# Reading a nanobody interface with a HigA antitoxin

The target, a HigA family addiction module antitoxin from Acetobacteraceae: MAISRRNMAVALDESEPDVRLLNVHPGEVLGEEFMKPLGLSARGLAREIDVPPNRITEILNGERDVSARTVILLGERLGTSPEFWMNLQVAYDLEEARAAMRRVA

The starting binder, a 117-residue nanobody: QVQLQESGGGLVQAGGSLRLSCAASGSISSLDRMGWYRQAPGKQRELVAVILFGITNYADSVKGRFTISRDNAKNTVYLQMDSLRPEDTAVYYCNALSLSGVLLEYWGQGTQVTVSS

Predicted complex (target, then binder):
């Protein structure tokens, strides 16, 4: 897998897994499950929903959260509810936070 | 209401294999993300594997040894656990998220996996 996977360490107290590798960012879902089957490029999608192309690429790379405005535009173009994308972002964020709190505890 | 029921846990020797199943029942409209968590005694619950559509991700500690898969027709998620180690001993919990309306999270009651050396 070319998408951000950390090599496992044997001892838990000597290394910590990258929790972003465990979680599913909305960008991975957007790219793999919607854009790829529809033949949409980042520039193509950005043009169709009237956002800057770098917004789409940053979401796809896991570098940007989806915002409420963006999820409404995505839902309209892709035929999903805006709730789908927002809930995916919430689930991602909660899992990231839980993993971070586990590392500190 | 959705109910998740795990099965397939038990006692196994190190190096052995187990297959966990989690069947969803009840008023199922959509379970978008499913996954497995585990909790060892004295430790916090941790995510082990997740499946969302065709996307799978694993904790580094289990990658290459565990495989998550899903049968959408049966609303069932599986965790194939190979090359088991004593450190894999834990209660394993099934988890599911419904994403398309109100965010709903469901948990199973857990199944014990014990790996003896």
């Amino acid at each position: 897998m070319a998408i951000s996977r950390r090599n496992m360490a044997v001892a838990l107290d000597e290394s910590e897994p990258d929790v972003r590798l465990l979680n599913v960012h909305p960008g991975e879902v957007l790219g793999e499950e919607f854009m790829k089957p529809l033949g949409l490029s980042a520039r193509g999608l950005a043009r169709e929903i009237d956002v800057p192309p770098n917004r789409i690429t940053e979401i796809l790379n896991g570098e940007r959260d989806v915002s409420a405005r963006t999820v409404i535009l995505l839902g309209e173009r892709l035929g999903t509810s805006p709730e789908f994308w927002m809930n995916l972002q919430v689930a991602y964020d909660l899992e990231e936070a839980r993993a971070a709190m586990r590392r500190v505890a | 209401q959705v109910q998740l029921q795990e099965s397939g846990g038990g006692l196994v020797q190190a190096g052995g294999s187990l297959r966990l199943s989690c069947a969803a029942s009840g008023s199922i409209s959509s379970l978008d993300r499913m996954g497995w968590y585990r909790q060892a005694p004295g430790k916090q619950r941790e995510l082990v594997a997740v499946i969302l559509f065709g996307i799978t991700n694993y904790a580094d500690s289990v990658k290459g040894r565990f495989t998550i898969s899903r049968d959408n027709a049966k609303n069932t998620v599986y965790l194939q656990m190979d090359s088991l180690r004593p450190e894999d001993t834990a209660v394993y919990y099934c988890n599911a998220l419904s994403l398309s309306g109100v965010l709903l999270e469901y948990w199973g009651q857990g199944t014990q996996v014990t790996v003896s050396s």

The site is mostly helical. The binder's CDR2 loop lies along the target's stretch from Leu22 to Glu33, CDR3 meets target Phe84, Asn87, Leu88 and Val90, and the framework reaches target Glu95 and Arg102. Numbering is sequential along each chain and follows no antibody scheme.

Every structure and effect here comes from computational prediction, not measurement. Each variant mutates the template, meaning the best binder design so far.

## 1. Gly54Thr

Q: Binder Gly54, in CDR2, hydrogen-bonds to target Glu33 through its backbone. Is Gly54Thr predicted to hurt or help binding?

A: It is predicted to help, and the variant becomes the template. Threonine keeps the backbone bond, adds another hydrogen bond to target Glu33 and packs against it. Its hydroxyl suits a carboxylate partner, which probably explains the gain.

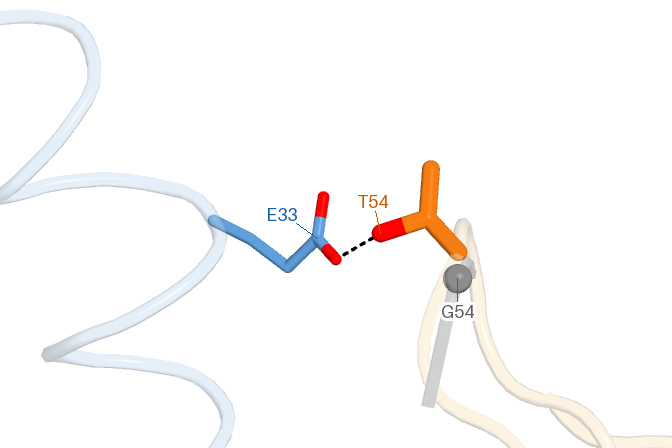
Gly54Thr beside target Glu33, with the old side chain gray, the new one orange and target residues blue. Dashes in these pictures mark polar contacts in a single prediction; the description keeps to bonds found in a majority of the models.

## 2. Arg33Glu/Leu97Ile/Leu99Pro/Ser100Tyr

Q: Binder Arg33, in CDR1, hydrogen-bonds to target Asn23. In CDR3, Leu97 grazes target Ala91, Leu99 packs against target Phe84, Asn87 and Leu88, and Ser100's backbone bonds to target Ser81. Would Arg33Glu/Leu97Ile/Leu99Pro/Ser100Tyr make a poorer predicted binder?

A: Yes, a far poorer one in the model, so the template stays. No reliable pose emerges. The charge reversal or proline's constraint on the loop could be responsible, but neither is tested alone.

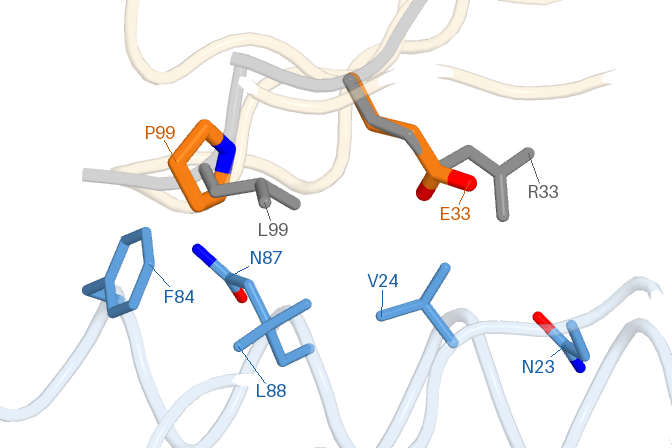
Leu99Pro and Arg33Glu with target Asn23, Val24, Phe84, Asn87 and Leu88.

## 3. Leu52Thr/Asn57Leu

Q: In CDR2, Leu52 rests against target Val29 and Leu88, while Asn57 hydrogen-bonds to the target backbone at Leu21 and Asn23. What is the verdict on Leu52Thr/Asn57Leu?

A: It is predicted to be strongly detrimental and is dropped. The binder cannot be placed with confidence. Threonine brings a hydroxyl to a greasy patch, and leucine's side chain cannot hydrogen-bond, so either mutation may contribute.

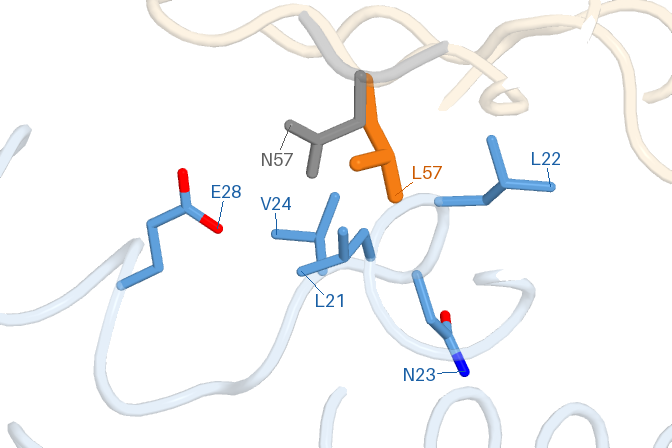
Asn57Leu with target Leu21, Leu22, Asn23, Val24 and Glu28.

## 4. Tyr58Asn

Q: Binder Tyr58, in CDR2, only brushes target Leu22. Is the Tyr58Asn variant expected to bind less well than the template?

A: No, it is predicted to bind about as well, and the template stays. Asn58 is equally peripheral, suggesting that the ring contributes little. Binder Arg33 and Asn57 lose their hydrogen bonds to target Asn23 at no evident cost.

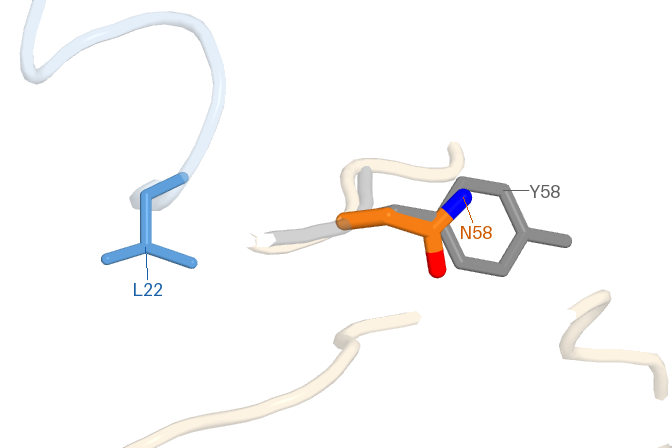
Tyr58Asn beside target Leu22.

## 5. Ile55Leu/Leu99Ile/Ser100Val/Gly101Glu

Q: Binder Ile55, in CDR2, nestles among target Val24, Glu28, Val29, Glu32 and Glu33. The backbone of CDR3's Leu99, Ser100 and Gly101 bonds to target Ser81, Phe84 and Asn87. Is Ile55Leu/Leu99Ile/Ser100Val/Gly101Glu any cause for concern?

A: Yes, binding is predicted to worsen greatly, and the variant is discarded. Without a dependable pose, the cause is uncertain. Altered side-chain branching may spoil the fit, or the loop may need glycine's flexibility.

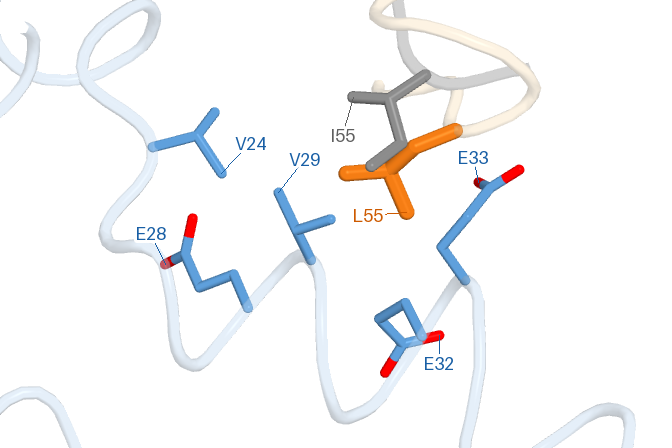
Ile55Leu among target Val24, Glu28, Val29, Glu32 and Glu33.

## 6. Phe53Ile/Ser100Leu

Q: Binder Phe53, in CDR2, contacts target Val29, Glu33 and Phe84, and binder Ser100 has its backbone bond to target Ser81. Is Phe53Ile/Ser100Leu predicted to strengthen or weaken binding?

A: It is predicted to weaken it, so neither mutation is kept. Ile53 no longer reaches target Val29, and Leu100 trades the bond for packing against target Phe84. Binder Arg33 gains a salt bridge to target Glu95, but some contacts with target Leu22 and Asn23 disappear. These scattered losses may outweigh the gains.

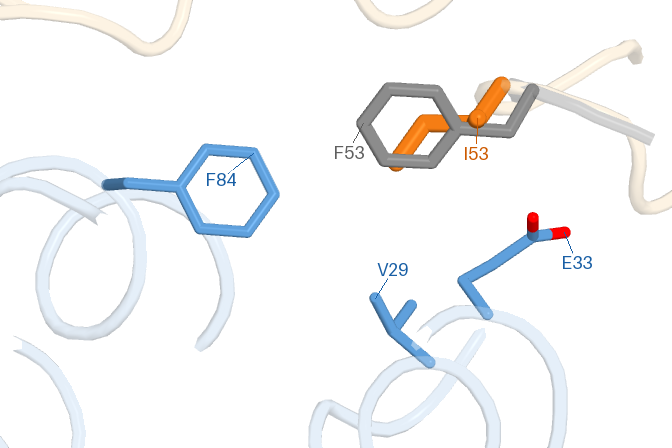
Phe53Ile with target Val29, Glu33 and Phe84.

## 7. Leu52Tyr/Leu99Trp

Q: Binder Leu52 touches target Val29 and Leu88, and binder Leu99 covers target Phe84, Asn87 and Leu88. Suppose Leu52Tyr/Leu99Trp were present: would predicted binding be poorer?

A: Yes, predicted binding is much poorer, and the template stands. No convincing arrangement is found. Both leucines converge on target Leu88, so two large aromatic replacements plausibly overcrowd that area.

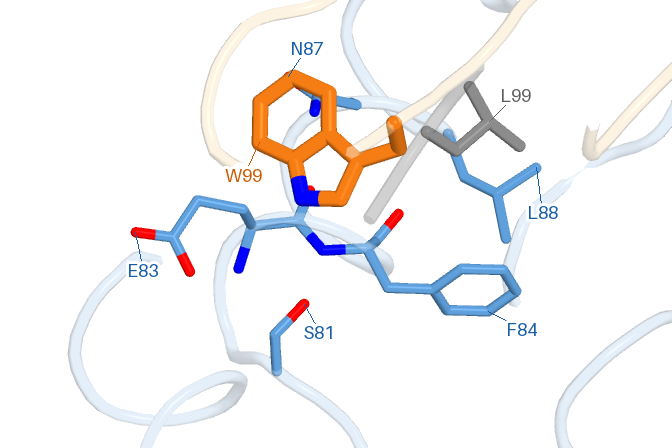
Leu99Trp with target Ser81, Glu83, Phe84, Asn87 and Leu88.

## 8. Thr54Arg/Ile55Glu/Ser100Gly/Leu103Ile

Q: Binder Thr54 and Ile55 both meet target Glu33. In CDR3, Ser100 bonds to target Ser81, and Leu103 leans on target Asn87 and Val90. What is the verdict on Thr54Arg/Ile55Glu/Ser100Gly/Leu103Ile?

A: It is highly detrimental in the prediction, yields no trustworthy pose and is set aside. One suspect among the four is Ile55Glu, which would put negative charge beside target Glu28, Glu32 and Glu33.

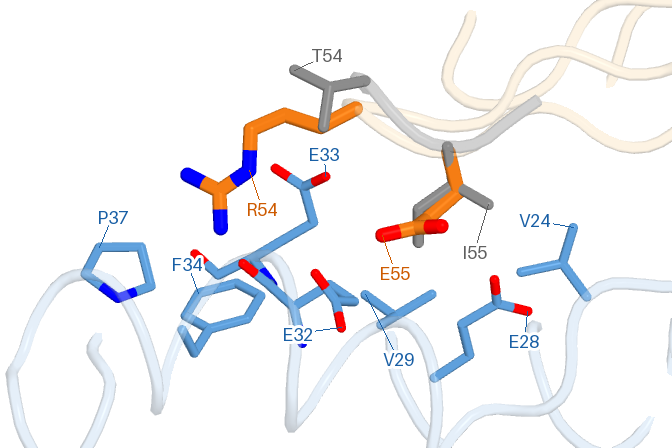
Ile55Glu and Thr54Arg with target residues including Glu28, Val29, Glu32 and Glu33.

## 9. Leu103Thr

Q: Binder Leu103 packs against target Asn87 and Val90. Is the Leu103Thr variant modelled to bind less well than the template?

A: Yes, it is predicted to bind less well, so leucine stays. The shorter, more polar threonine makes no lasting target contact, and that lost packing is the likely cause. Hydrogen bonds to target Asn23 and Phe84 also go, and a new salt bridge from binder Glu105 to target Arg98 does not compensate.

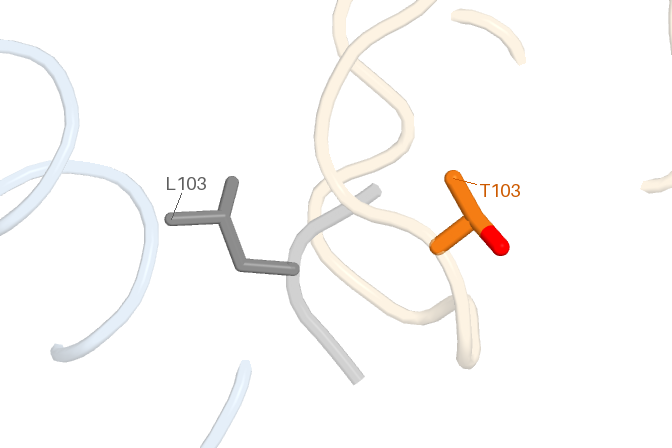
Leu103Thr, with the old binder laid onto the new pose.

## 10. Leu52Lys

Q: Binder Leu52 sits against target Val29 and Leu88. Is Leu52Lys predicted to strengthen or weaken binding?

A: It is predicted to weaken it severely and is not kept. This mutation alone leaves the binder without a reliable placement. Lysine would probably have to bury its charge between hydrophobic side chains that cannot replace the water it sheds.

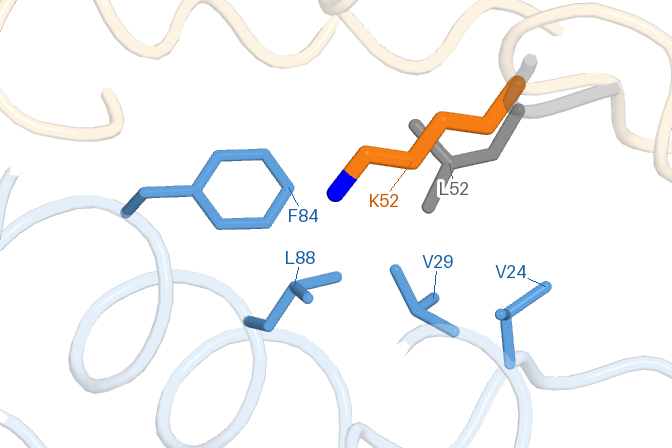
Leu52Lys with target Val24, Val29, Phe84 and Leu88.

## 11. Ala59Leu/Leu99Ser/Ser100Phe/Leu103Pro

Q: Binder Ala59, in CDR2, touches target Leu22, while binder Leu99, Ser100 and Leu103 line the target surface from Ser81 to Val90. Should we worry about Ala59Leu/Leu99Ser/Ser100Phe/Leu103Pro?

A: Yes, predicted binding falls steeply, and the template is retained. There is no credible pose to inspect. Removing both leucines plausibly strips CDR3 of much of its hydrophobic packing, though the other mutations may contribute.

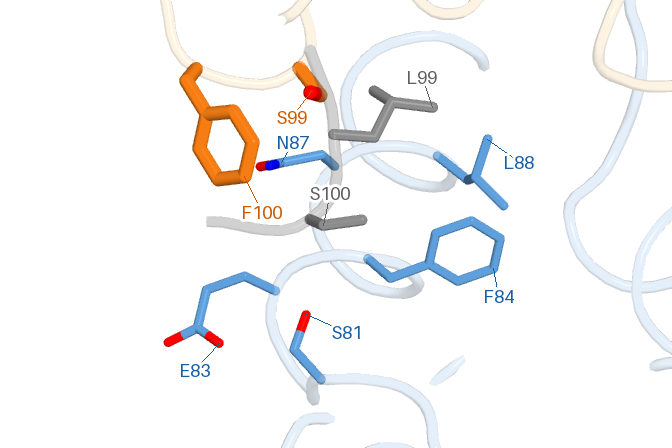
Leu99Ser and Ser100Phe with target Ser81, Glu83, Phe84, Asn87 and Leu88.

## 12. Tyr58Arg

Q: Binder Tyr58 makes only glancing contact with target Leu22. Does Tyr58Arg hurt or help predicted binding?

A: Neither: predicted binding is about the same, and tyrosine stays. Arg58 also just skims target Leu22, while binder Ala59 loses its packing there. The added charge apparently finds no partner.

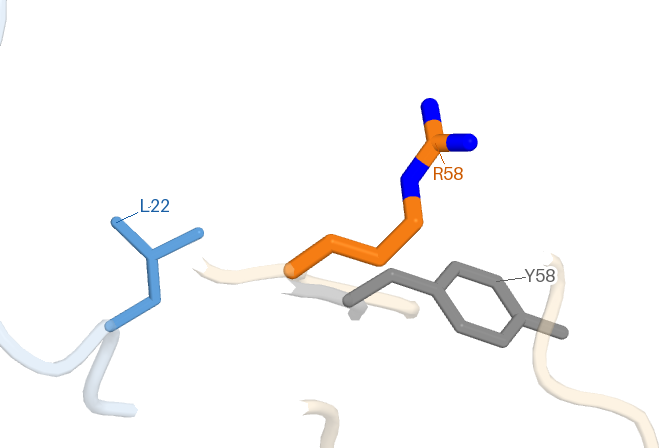
Tyr58Arg beside target Leu22.

## 13. Leu103His

Q: Binder Leu103 lies over target Asn87 and Val90. With Leu103His, would the design be a poorer predicted binder?

A: Yes, it is modelled as poorer and is dropped. Like threonine, histidine holds no stable target contact, and the salt bridge from binder Glu105 to target Arg98 reappears. CDR2 also loses some contacts with target Leu22, Asn23 and Glu33. Both polar replacements fare badly, suggesting a preference for a nonpolar side chain.

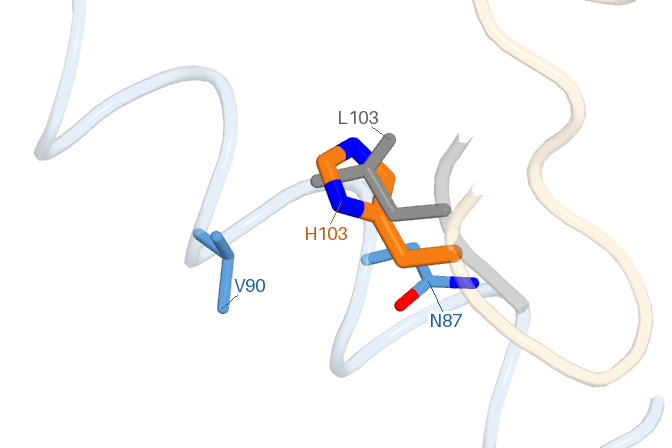
Leu103His with target Asn87 and Val90.

## 14. Leu52Val/Phe53Leu

Q: Binder Leu52 contacts target Val29 and Leu88, and its neighbor Phe53 contacts target Val29, Glu33 and Phe84. What is the verdict on Leu52Val/Phe53Leu?

A: It is predicted to be beneficial, and both mutations join Gly54Thr in the template. Val52 packs against target Val24 and Val29, and Leu53 against target Glu33 and Phe84. Binder Val50 now reaches target Leu22, although the hydrogen bonds to target Asn23 are lost. Smaller side chains that remain hydrophobic may let CDR2 settle better, but neither mutation can be credited separately.

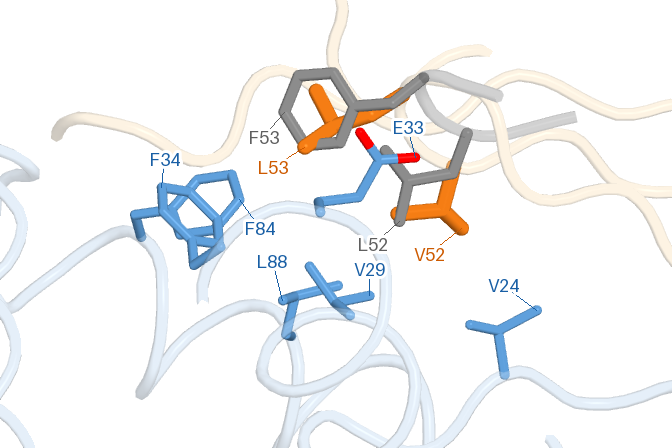
Leu52Val and Phe53Leu with target Val24, Val29, Glu33, Phe34, Phe84 and Leu88.

## 15. Tyr58Arg

Q: In the new template, binder Tyr58 still only grazes target Leu22. Is the Tyr58Arg variant expected to bind less well in this setting?

A: No, it is predicted to bind about as well, and the template is unchanged. Arginine again scarcely meets target Leu22, so this side chain seems to remain on the margin of the interface.

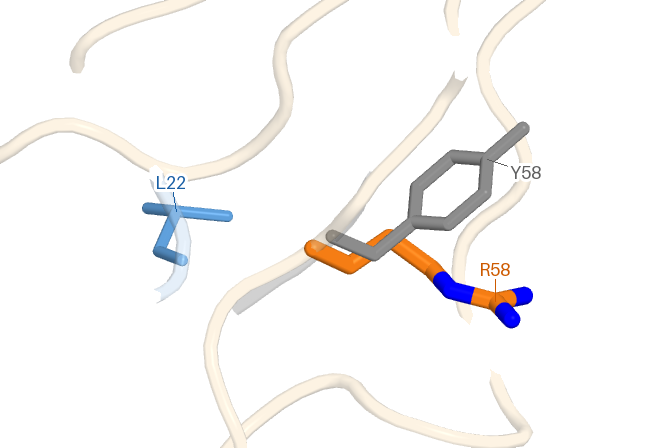
Tyr58Arg next to target Leu22.

## 16. Asp32Pro/Asn57His/Tyr58Leu/Leu99Phe

Q: Binder Asp32, in CDR1, touches target Phe84. Binder Asn57 bonds to the backbone of target Leu21 and Leu22, and binder Tyr58 brushes the latter. Binder Leu99 covers target Phe84, Asn87 and Leu88. Is Asp32Pro/Asn57His/Tyr58Leu/Leu99Phe predicted to strengthen or weaken binding?

A: It is predicted to strengthen it, and all four mutations enter the template. His57 hydrogen-bonds to target Glu28 and the backbone of target Leu21, Leu22 and Asn23, while packing against target Leu21, Leu22 and Val24. Phe99 keeps leucine's packing partners without its backbone bonds, Pro32 has no persistent contact, and Leu58 stays peripheral.

Elsewhere, binder Arg33 regains target Asn23, and binder Leu97 and Leu103 pack against target Ala91. Binder Val52 loses target Val29, and binder Ser100 loses its bond to target Ser81. Histidine's ability to both pack and hydrogen-bond may explain the gain, but no variant isolates it.

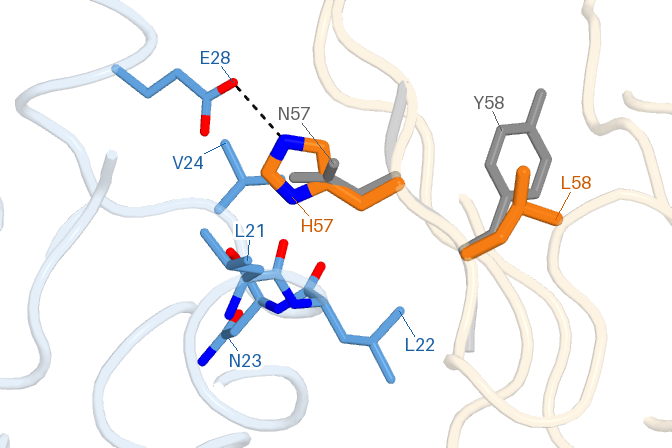
Asn57His and Tyr58Leu with target Leu21, Leu22, Asn23, Val24 and Glu28.

## 17. Val50Trp/Leu53Lys

Q: In CDR2, Val50 rests on target Leu22 and Leu53 on target Glu33. Is there reason to worry about Val50Trp/Leu53Lys?

A: Yes, binding is predicted to be far worse, and the template stays. The binder adopts a different pose, with Trp50 against target Glu33, Phe34, Pro37 and Leu38, and Lys53 hardly reaching target Gly79. Tryptophan may be too bulky for the original arrangement, though lysine could also disturb it.

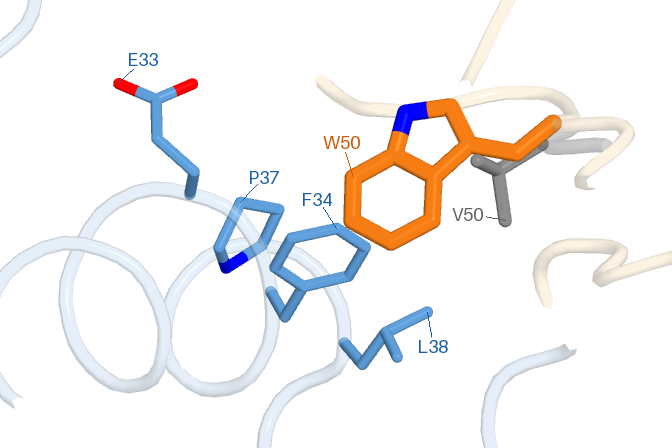
Val50Trp with target Glu33, Phe34, Pro37 and Leu38.

## What this target wants from a binder

The best design overall is variant 16: QVQLQESGGGLVQAGGSLRLSCAASGSISSLPRMGWYRQAPGKQRELVAVIVLTITHLADSVKGRFTISRDNAKNTVYLQMDSLRPEDTAVYYCNALSFSGVLLEYWGQGTQVTVSS

It carries Asp32Pro/Leu52Val/Phe53Leu/Gly54Thr/Asn57His/Tyr58Leu/Leu99Phe. Its predicted binding is far better than the starting design's, and its interface is modelled with confidence.

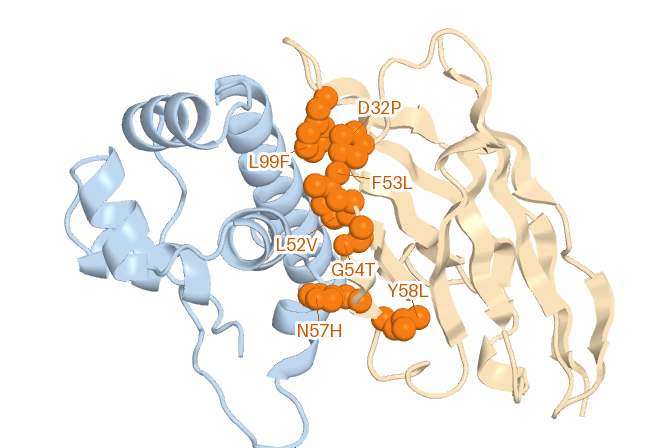
The whole final complex, with the target pale blue, the binder pale orange and side chains that differ from the start as orange spheres.

In CDR2, the predictions favor modest hydrophobic side chains at binder positions 50, 52, 53 and 55, spread over target Leu22, Val24, Val29 and Glu33. They also favor hydrogen-bonding side chains nearby: threonine at 54 for target Glu33, the only gain traced to a single mutation, and probably histidine at 57 for target Glu28 and the neighboring backbone. Binder position 58 tolerates varied chemistry.

In CDR3, they favor leucine or phenylalanine at 99, over target Phe84, Asn87 and Leu88, and leucine at 103, against target Val90. Polar contacts complete the modelled interface: binder Tyr37 with target Glu95, binder Glu46 with target Arg102, and binder Glu105 with target Arg98.

The predictions argue most directly against lysine at binder position 52 and threonine or histidine at 103. With less certainty, because the mutations come in groups, they also disfavor large aromatics at 50 or 52, an acid at 55, and proline or serine at 99.